Sequential edits to a minibinder against kinesin light chain

The target was kinesin light chain from *Didymodactylos carnosus*, possibly one domain of it.

Target sequence: MGDYSKALSYYEKARELQLKTLEPNHPSVATTYNNLGIVYSDMGDYSKALSYYEKTLELQLKTLGPNHPSVATTYNNLGNVYSDIGDCSKALSYYEKALAVMRISLPATHPSINACERAAADMSKKLMRRS

Starting binder sequence: DEERERFLELLRRIADGEADSITEEDLEAFEAILDDPDKLDVIAEEVAKDPALREAIIKLAYALAEKARKEGEKARFN

A model of the two together, with the target as the first chain:
């Protein structure tokens, strides 16, 4: 608990430093938001994890555009959180969004595409098994 | 003061590409700075003047946060 609390505090200080030293919409701020989402996901605070990934996505869409590979990464992270929650339907939806962006922004053989396809397939299998 | 100047020297070392030389002592020194808002504000003003120092301090913050995250992960399994 204390180590996660420290990690959160340090990422918040990074965000504060970025806002003091960079423009508020600088793309690197999305990196900090993404990292906060990861920490909250590790803690099992999925509500906060989703909130930070949504902030990440909002900034990335504004500054990089909808077809940038970083947007795909954020969609994949959202998929992972919904998978951990057990909402396989939403997880699959976000993995499919991630794949749509990856396929137009990365080479077809990119390892991220394969990894995300496996995650989507796993969610599909889980959805087919449900009564 | 002396603590601030030592920390700025650390940032310059990181900015010069010595990121793989970040020590536990370096992280502890940075942690002390982060825990004091007045020191942090002064440091932020100094680094805002130099793009390389701005990038270095963010790298250091990520390193410290990642270390803390990994320790939290270990505690969860123990």

Every structure and every effect described here was computed from modelled interfaces; none was measured by experiment.

The first candidate carried Leu34→Tyr, Ala48→Asn and Ala68→Gln on the starting design, which served as the parent. If these edits were applied to the binder, binding was predicted to go down. In the parent, Leu34 on binder helix 2 lay against the target's Tyr10 and Lys13, Ala48 on helix 3 touched Thr21, and Ala68 on helix 4 sat against Lys6, Ala7 and Tyr10. The variant could not be placed reliably on the target, so its new contacts are unknown. All three replacements were bulkier, which may have suited these close contacts poorly. The parent was kept.

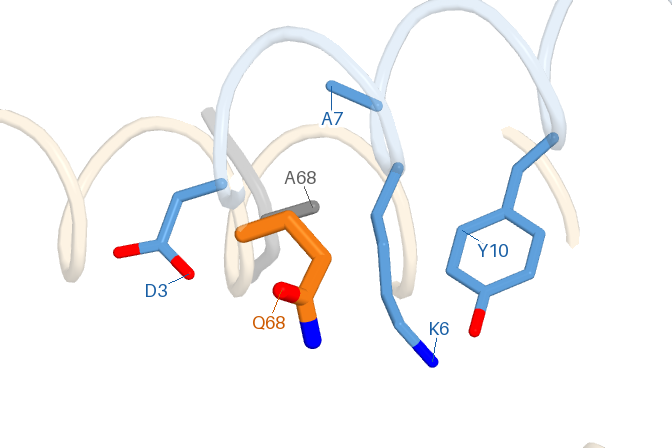
Close-up of the binder edit Ala68→Gln, with the old side chain in gray, the new one in orange and the target's Asp3, Lys6, Ala7 and Tyr10 in blue. Throughout, dashed lines are the polar contacts of just the one model drawn; the description keeps to bonds found in a majority of the models.

The next candidate combined Ala44→Leu, Pro51→Glu and Ala65→Gly. My guess, from the predictions, is that this set strengthens binding. Ala44, on helix 3, had only grazed the target, whereas Leu44 rested on the target's Leu17; a larger nonpolar side chain probably suited that nonpolar neighbor. Residue 51 had no steady contact before or after, and Gly65 lost most of Ala65's contact with Tyr11. Elsewhere, binder Tyr62 gained a hydrogen bond to the backbone of Ser28, and the backbone of Glu66 gained one to Tyr11. Asp41 lost its salt bridge with Lys20, and Ile57 its contact with Leu17. All three edits were carried forward, though their separate shares are unknown.

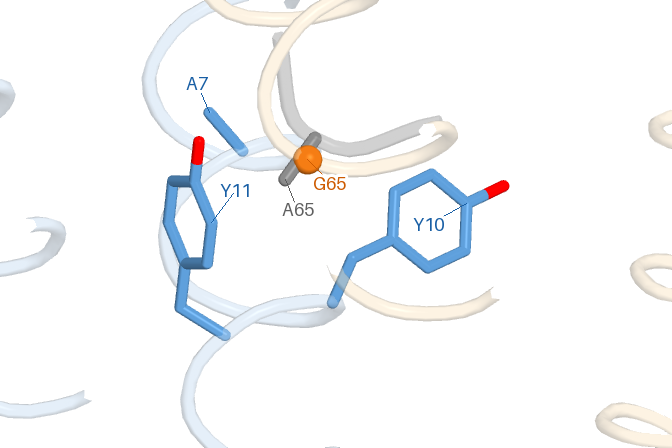
Close-up of the binder edit Ala65→Gly beside the target's Ala7, Tyr10 and Tyr11.

Leu34→Val, Arg54→Ala, Ala61→Val and Tyr62→Glu were then built together from the new parent. Toward the target, the variant was predicted to be the stronger binder. Val34 kept Tyr10 but gave up Lys13. Ala54 still touched Thr21, without Arg54's hydrogen bond to that residue's backbone. On helix 4, Val61 reached Tyr10 and Lys13 as well as Ala14, and its added nonpolar bulk may have helped. Glu62 kept contact with Tyr11 and Thr32 and a hydrogen bond to Thr32, but lost those to Gln18 and the Ser28 backbone. Asp35 gained a hydrogen bond to Tyr10, Glu51 a contact with Leu22, and the Gly72 backbone a hydrogen bond to Asp3, while Ala68 moved off Tyr10. All four edits were carried forward.

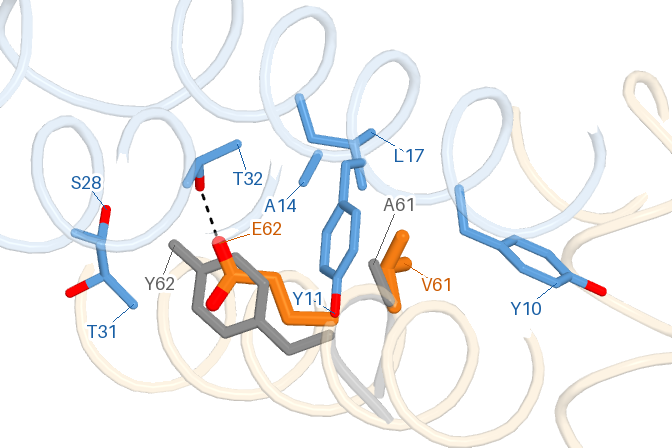
Close-up of the binder edits Tyr62→Glu and Ala61→Val near the target's Tyr10, Tyr11, Ala14, Leu17, Ser28, Thr31 and Thr32.

The next candidate introduced Asp35→Val, Ile58→Tyr and Arg69→Met. The predicted effect on target engagement was a large reduction relative to the parent. Asp35 had made a hydrogen bond to Tyr10, Ile58 had lain against Leu17, Gln18 and Leu22, and Arg69 had formed a salt bridge with Asp42 while touching Tyr4, Ile38 and Val39. No trustworthy placement was obtained for the variant. Neither Val nor Met carries a charge, so the lost polar partners may have contributed, but the three edits cannot be separated. The parent was kept.

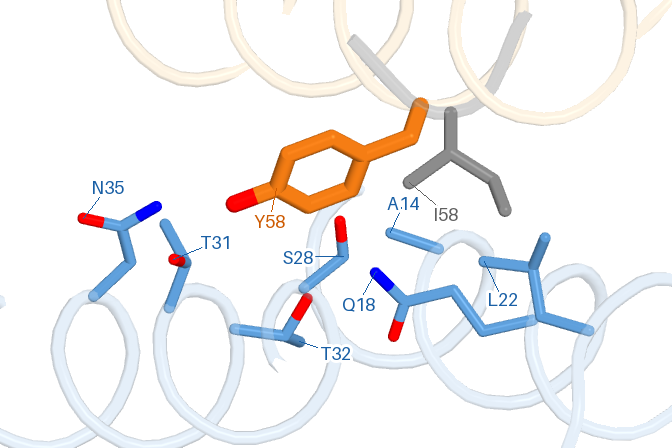
Close-up of the binder edit Ile58→Tyr near the target's Ala14, Gln18, Leu22, Ser28, Thr31, Thr32 and Asn35.

A single edit followed, Ile57→Leu on helix 4. Probably, it left the binder holding the target more tightly, according to the model. Ile57 had come only loosely near the target's Leu17, and Leu57 made a firm contact with it. The two side chains match in size and polarity, so the difference presumably lay in their shape. Glu62 also gained contact with Ala14, while the Gly72 backbone lost its hydrogen bond to Asp3. Because nothing else changed, the predicted gain belongs to this edit, which was carried forward.

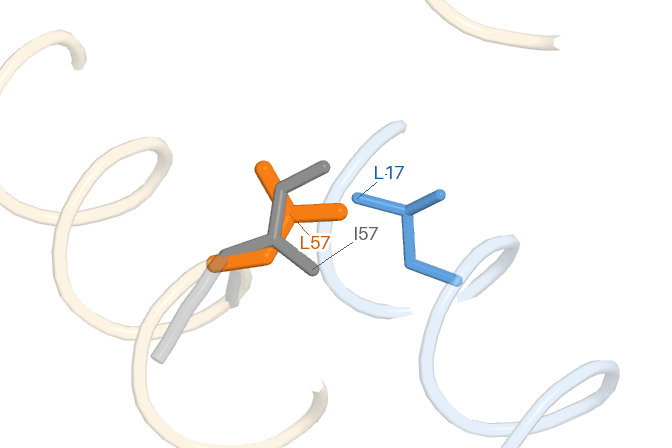
Close-up of the binder edit Ile57→Leu beside the target's Leu17.

Lys59→Glu, Glu66→Ala and Gly72→Val came next, all on helix 4. Following these edits, the complex with the target was predicted to be more stable. Residue 59 had no steady contact in either form. Residue 66 bonded to Tyr11 through its backbone, and that hydrogen bond survived the change of side chain. Gly72 had only skimmed Asp3 and Tyr4, whereas Val72 settled against both, and this added side chain is a likely contributor. Arg76 gained a hydrogen bond to Tyr4, and binder Glu71 moved away from the like-charged Asp3. All three edits were carried forward.

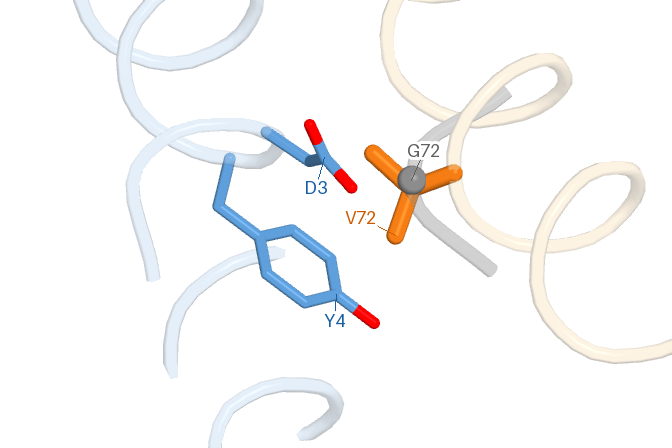
Close-up of the binder edit Gly72→Val beside the target's Asp3 and Tyr4.

The next candidate placed Ile at three charged positions: Glu31→Ile, Asp35→Ile and Arg69→Ile. If applied to the binder, these edits were predicted to make binding go down. Glu31 had paired with Lys6 and hydrogen-bonded to Tyr10; Ile31 kept only a glancing contact with Tyr10. Ile35 lost Tyr10 altogether. Ile69 gave up the salt bridge with Asp42 but touched Ala7, Tyr11 and Val39. Leu40 gained Leu17, and Ala54 exchanged Thr21 for Leu22, while Val34 lost Tyr10 and Glu51 lost Leu22. The new nonpolar contacts probably did not repay the lost charge pairs. The parent was kept.

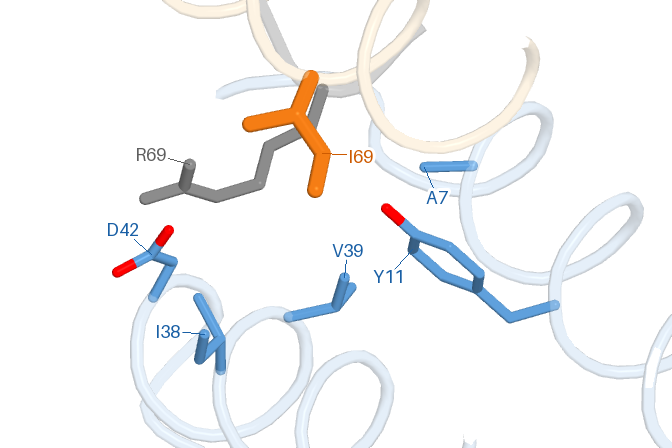
Close-up of the binder edit Arg69→Ile near the target's Ala7, Tyr11, Ile38, Val39 and Asp42.

Glu31→Met, Val34→Asp, Ala48→Leu and Ala68→Gln were tested together. My guess, on the modelled evidence, is that this combination weakens binding. Met31 lost the salt bridge with Lys6 and the hydrogen bond to Tyr10. Asp34 formed a new salt bridge with Lys13, Leu48 lay against Lys20 and Thr21, and Gln68 touched Tyr10 as well as Lys6 and Ala7. Yet Asp35 lost its contacts with Tyr10, and Leu44 came away from Leu17. Uncharged Met could not replace Glu31's pairing with Lys6, a plausible part of the loss. The parent was kept.

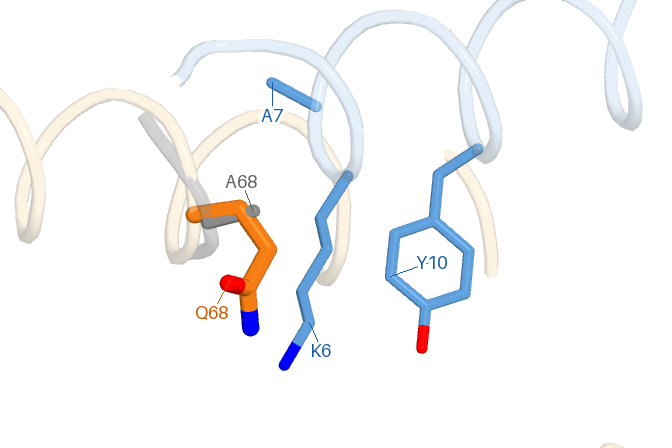
Close-up of the binder edit Ala68→Gln near the target's Lys6, Ala7 and Tyr10.

Val34→Trp, Ala54→Asn and Leu57→Asp were built from the same parent. Toward the target, this variant was predicted to be by far the weaker binder. Its modelled placement also shifted, so the contacts cannot be compared one for one. Trp34 left Tyr10 and Lys13 for Glu16 and Leu17, with a hydrogen bond to Glu16. Asn54 lost steady contact, and Asp57 touched Thr21 instead of Leu17. A charged Asp is a poor substitute for Leu beside a nonpolar Leu17, which may explain part of the result. The parent was kept.

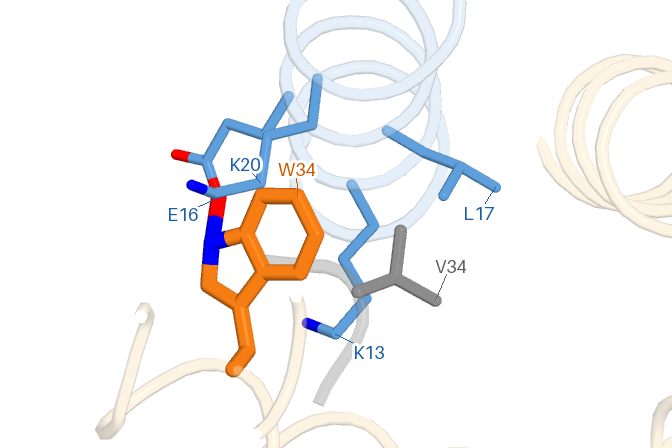
Close-up of the binder edit Val34→Trp, the old binder laid onto the new placement, with the target's Lys13, Glu16, Leu17 and Lys20.

The next candidate carried Asp16→Asn on helix 1, Glu24→Asp on helix 2 and Ala75→Gly on helix 4. The predicted effect on target engagement was comparable to the parent. None of these positions touched the target steadily before or after, so the changes in charge and size probably had little at the interface to act on. The parent was kept.

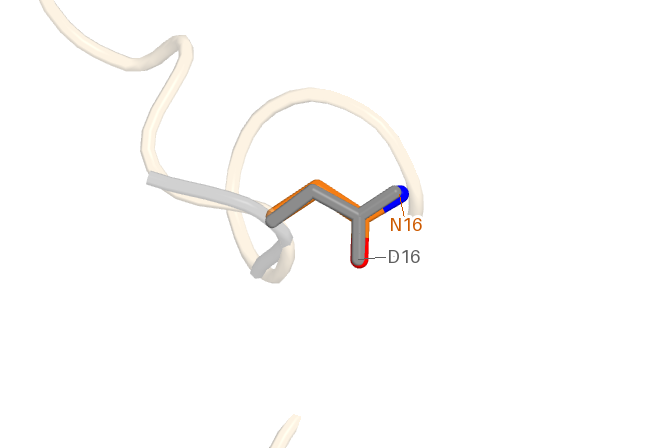
Close-up of the binder edit Asp16→Asn, with no target residue near enough to be drawn.

Lys70→Arg was tried alone on helix 4. Probably, it left the binder holding the target just as tightly, in the model's terms. Neither side chain had a steady target contact, and both are positively charged, so little change would be expected. The parent was kept.

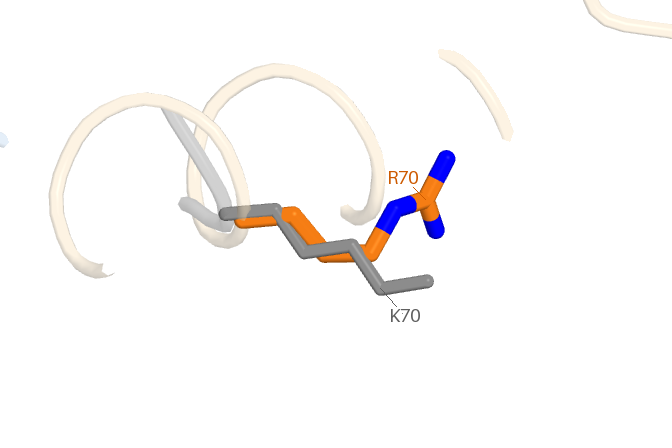
Close-up of the binder edit Lys70→Arg, with no target residue near enough to be drawn.

Asp35→Glu, Ile58→Val and Ala66→Lys were combined next. Following these edits, the complex with the target was predicted to be about equally stable. Glu35 kept the contact and hydrogen bond with Tyr10 and added a salt bridge with Lys6, as its retained negative charge allows. The smaller Val58 held Gln18 but lost Leu17 and Leu22. The backbone of residue 66 still bonded to Tyr11. Ala54 moved from Thr21 to Leu22, and Glu51 lost Leu22. Gains and losses may have offset one another. The parent was kept.

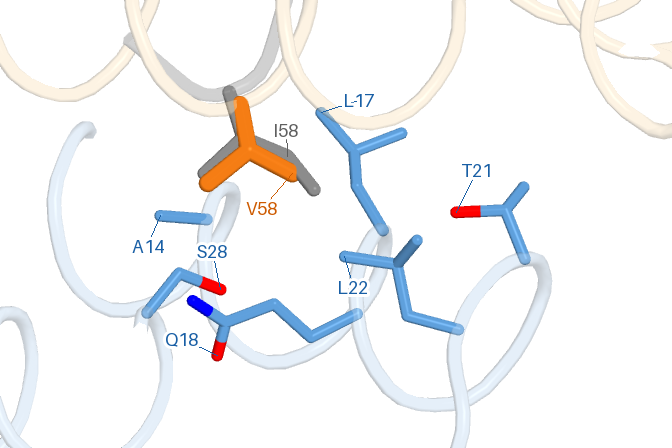
Close-up of the binder edit Ile58→Val near the target's Ala14, Leu17, Gln18, Thr21, Leu22 and Ser28.

The next candidate held Glu31→Tyr, Glu62→Ala and Ala66→Thr. If applied to the binder, these edits were predicted to make binding go down sharply. Tyr31 had no steady contact in place of Glu31's bonds to Lys6 and Tyr10. Ala62 lost the hydrogen bonds to Thr32 and Asn35, which its nonpolar side chain could not make. Thr66 kept the backbone bond to Tyr11 and added one from its side chain; Glu51 gained a hydrogen bond to His26, and Val61 touched Leu17. These gains evidently did not compensate in the model. The parent was kept.

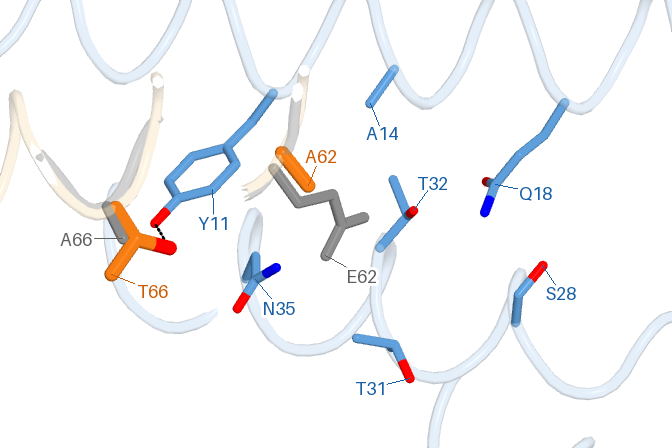
Close-up of the binder edits Glu62→Ala and Ala66→Thr near the target's Tyr11, Ala14, Gln18, Ser28, Thr31, Thr32 and Asn35.

Glu31→Arg, Val34→Thr and Leu44→Asp were then combined. My guess, from the predictions, is that this set weakens binding greatly. The parent's Glu31 bonded to Lys6 and Tyr10, Val34 lay against Tyr10 and Lys13, and Leu44 met Leu17. The variant had no dependable placement, so what replaced those contacts is unknown. Arg31 would bring a positive charge toward the like-charged Lys6, one possible cause. The parent was kept.

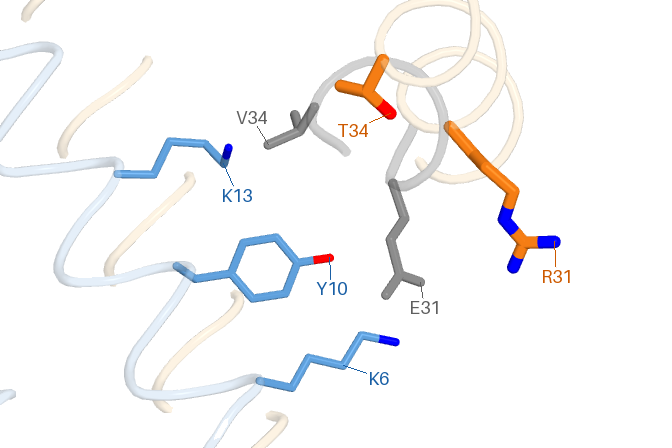
Close-up of the binder edits Glu31→Arg and Val34→Thr, the variant laid onto the earlier design's placement, with the target's Lys6, Tyr10 and Lys13.

Glu51→Met, Glu62→Val and Ala66→Tyr were built from the parent. Toward the target, the variant was predicted to be the weaker binder. Met51 had a looser hold on Leu22 than Glu51. Val62 stayed near Tyr11, Ala14, Thr32 and Asn35 but only loosely, and being nonpolar it could not keep Glu62's hydrogen bonds to Thr32 and Asn35, a likely part of the loss. Tyr66 retained the backbone bond to Tyr11. The parent was kept.

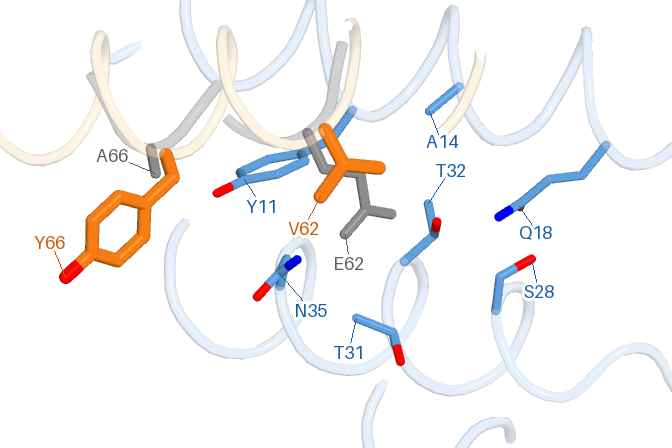
Close-up of the binder edits Glu62→Val and Ala66→Tyr near the target's Tyr11, Ala14, Gln18, Ser28, Thr31, Thr32 and Asn35.

The next candidate carried Ile58→Ser, Gly65→Val and Ala68→Trp on helix 4. The predicted effect on target engagement was a reduction relative to the parent. The modelled placement changed: Val65 lay against Ala14 and Gln18, and Trp68 against Tyr10, Lys13, Ala14 and Leu17, while Ser58 only grazed Thr21 and Leu22. The much larger Trp68 may not have fitted where Ala68 had sat beside Lys6 and Ala7. The parent was kept.

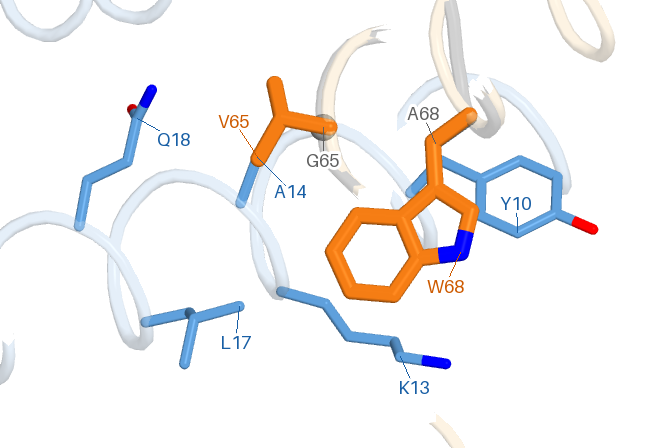
Close-up of the binder edits Ala68→Trp and Gly65→Val, the old binder laid onto the new placement, with the target's Tyr10, Lys13, Ala14, Leu17 and Gln18.

Leu40→Phe, Leu64→Val and Val72→Ala were tested together. Probably, they left the binder holding the target less tightly, as modelled. The edited positions do not explain this: Phe40 kept Lys13 and added Leu17, Val64 kept Tyr10, and Ala72 kept Asp3 and Tyr4. Elsewhere, Arg76 gained a hydrogen bond to the Asp42 backbone, but Glu31 lost its hydrogen bond to Tyr10 and Asp35 its contact there, which may have mattered. The parent was kept.

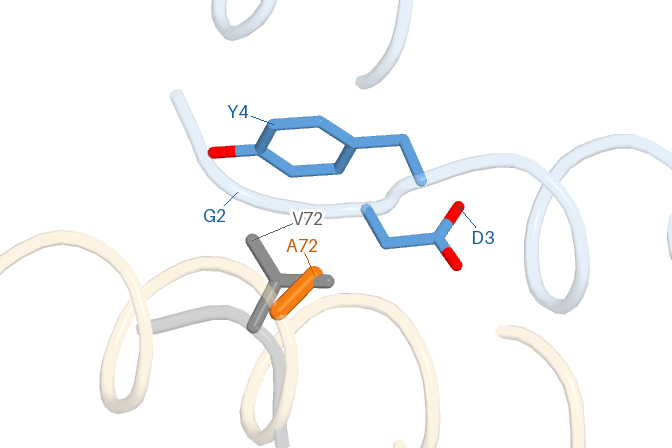
Close-up of the binder edit Val72→Ala near the target's Gly2, Asp3 and Tyr4.

Lys67→Arg was another single edit on helix 4. Following it, the complex with the target was predicted to be about equally stable. Neither side chain had a steady target contact, and the positive charge was retained. Val72 lost its contact with Asp3, with no clear effect on the prediction. The parent was kept.

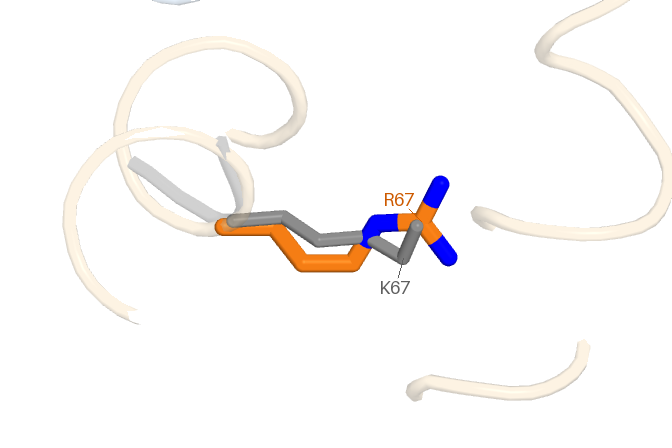
Close-up of the binder edit Lys67→Arg, with no target residue near enough to be drawn.

The next candidate carried Leu57→Met, Ile58→Leu, Leu64→Glu and Val72→Thr. If applied to the binder, these edits were predicted to make binding go down sharply. Met57 kept Leu17; Leu58 kept Leu17 and Gln18, gaining Ala14 but losing Leu22; Glu64 still touched Tyr10; and Thr72 added Gly2 to Asp3 and Tyr4. Around Tyr10, however, Glu31 and Asp35 lost their hydrogen bonds and Val34 its contact, although Phe30 gained one. Leu44 touched Glu16, and Asp41 came near that like-charged residue. The charge of Glu64 beside Tyr10 may have disturbed this region, but no single edit can be blamed. The parent was kept.

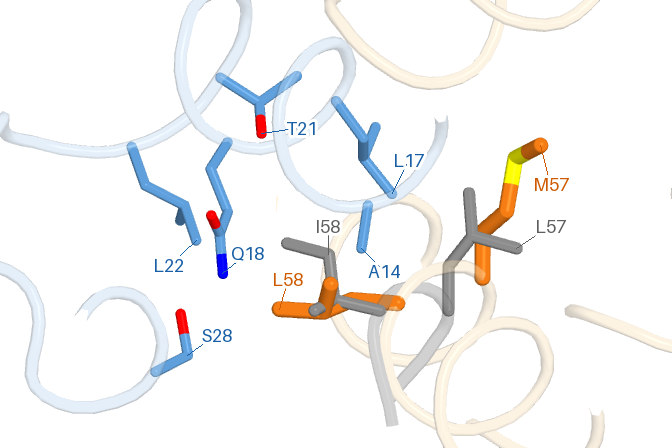
Close-up of the binder edits Ile58→Leu and Leu57→Met near the target's Ala14, Leu17, Gln18, Thr21, Leu22 and Ser28.

The overall best was therefore the parent established by Lys59→Glu, Glu66→Ala and Gly72→Val, which also carried the eight edits accepted before them. It was predicted to bind far better than the starting design, with a confidently modelled interface.

Final binder sequence: DEERERFLELLRRIADGEADSITEEDLEAFEAIVDDPDKLDVILEEVAKDEALAEALIELVEALGAKARKEVEKARFN

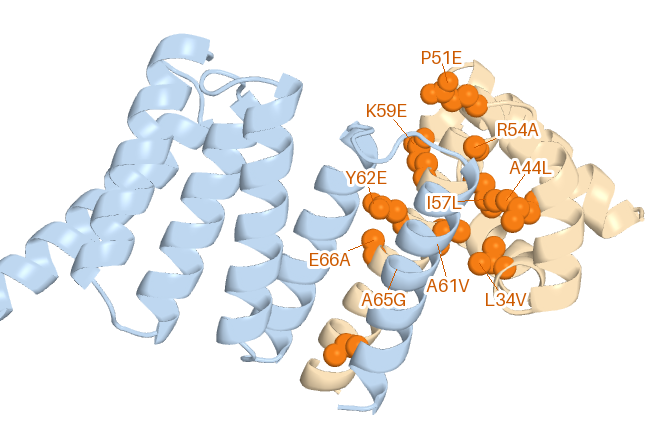
The whole final complex, with the target in pale blue, the binder in pale orange and the side chains that differ from the start as orange spheres.

The predictions favor a binder that meets this target with nonpolar side chains flanked by well-placed charges. Leu57 against the target's Leu17 is the best-supported choice, since its gain over Ile was seen alone. Leu44 on Leu17, Val61 on Tyr10, Lys13 and Ala14, and Val72 on Asp3 and Tyr4 arrived in improved combinations, so their individual worth is less certain. Ile58 served well; Val was tolerated there in company, while Tyr, Ser and Leu appeared only in weaker candidates.

Negative charge is favored at positions 31 and 35, facing Lys6 and Tyr10. Ile, Met, Tyr and Arg at 31, and Val and Ile at 35, all came in weaker combinations, whereas Glu at 35 held level. Arg69 appears useful for its salt bridge with Asp42, and Glu62 for its hydrogen bonds to Thr32 and Asn35. Position 68 seems best left as a small Ala, since Gln, in two combinations, and Trp both accompanied losses. Position 66 bonds to Tyr11 through its backbone, and that bond alone did not secure a good outcome.

What to avoid, on this evidence, is removing charges near Lys6, Tyr10 and Asp42, or placing Asp where Leu44 and Leu57 meet Leu17. Most of these lessons come from grouped edits and remain provisional. Edits at positions 16, 24, 67, 70 and 75, away from steady contact, changed little and offer little to gain at the interface.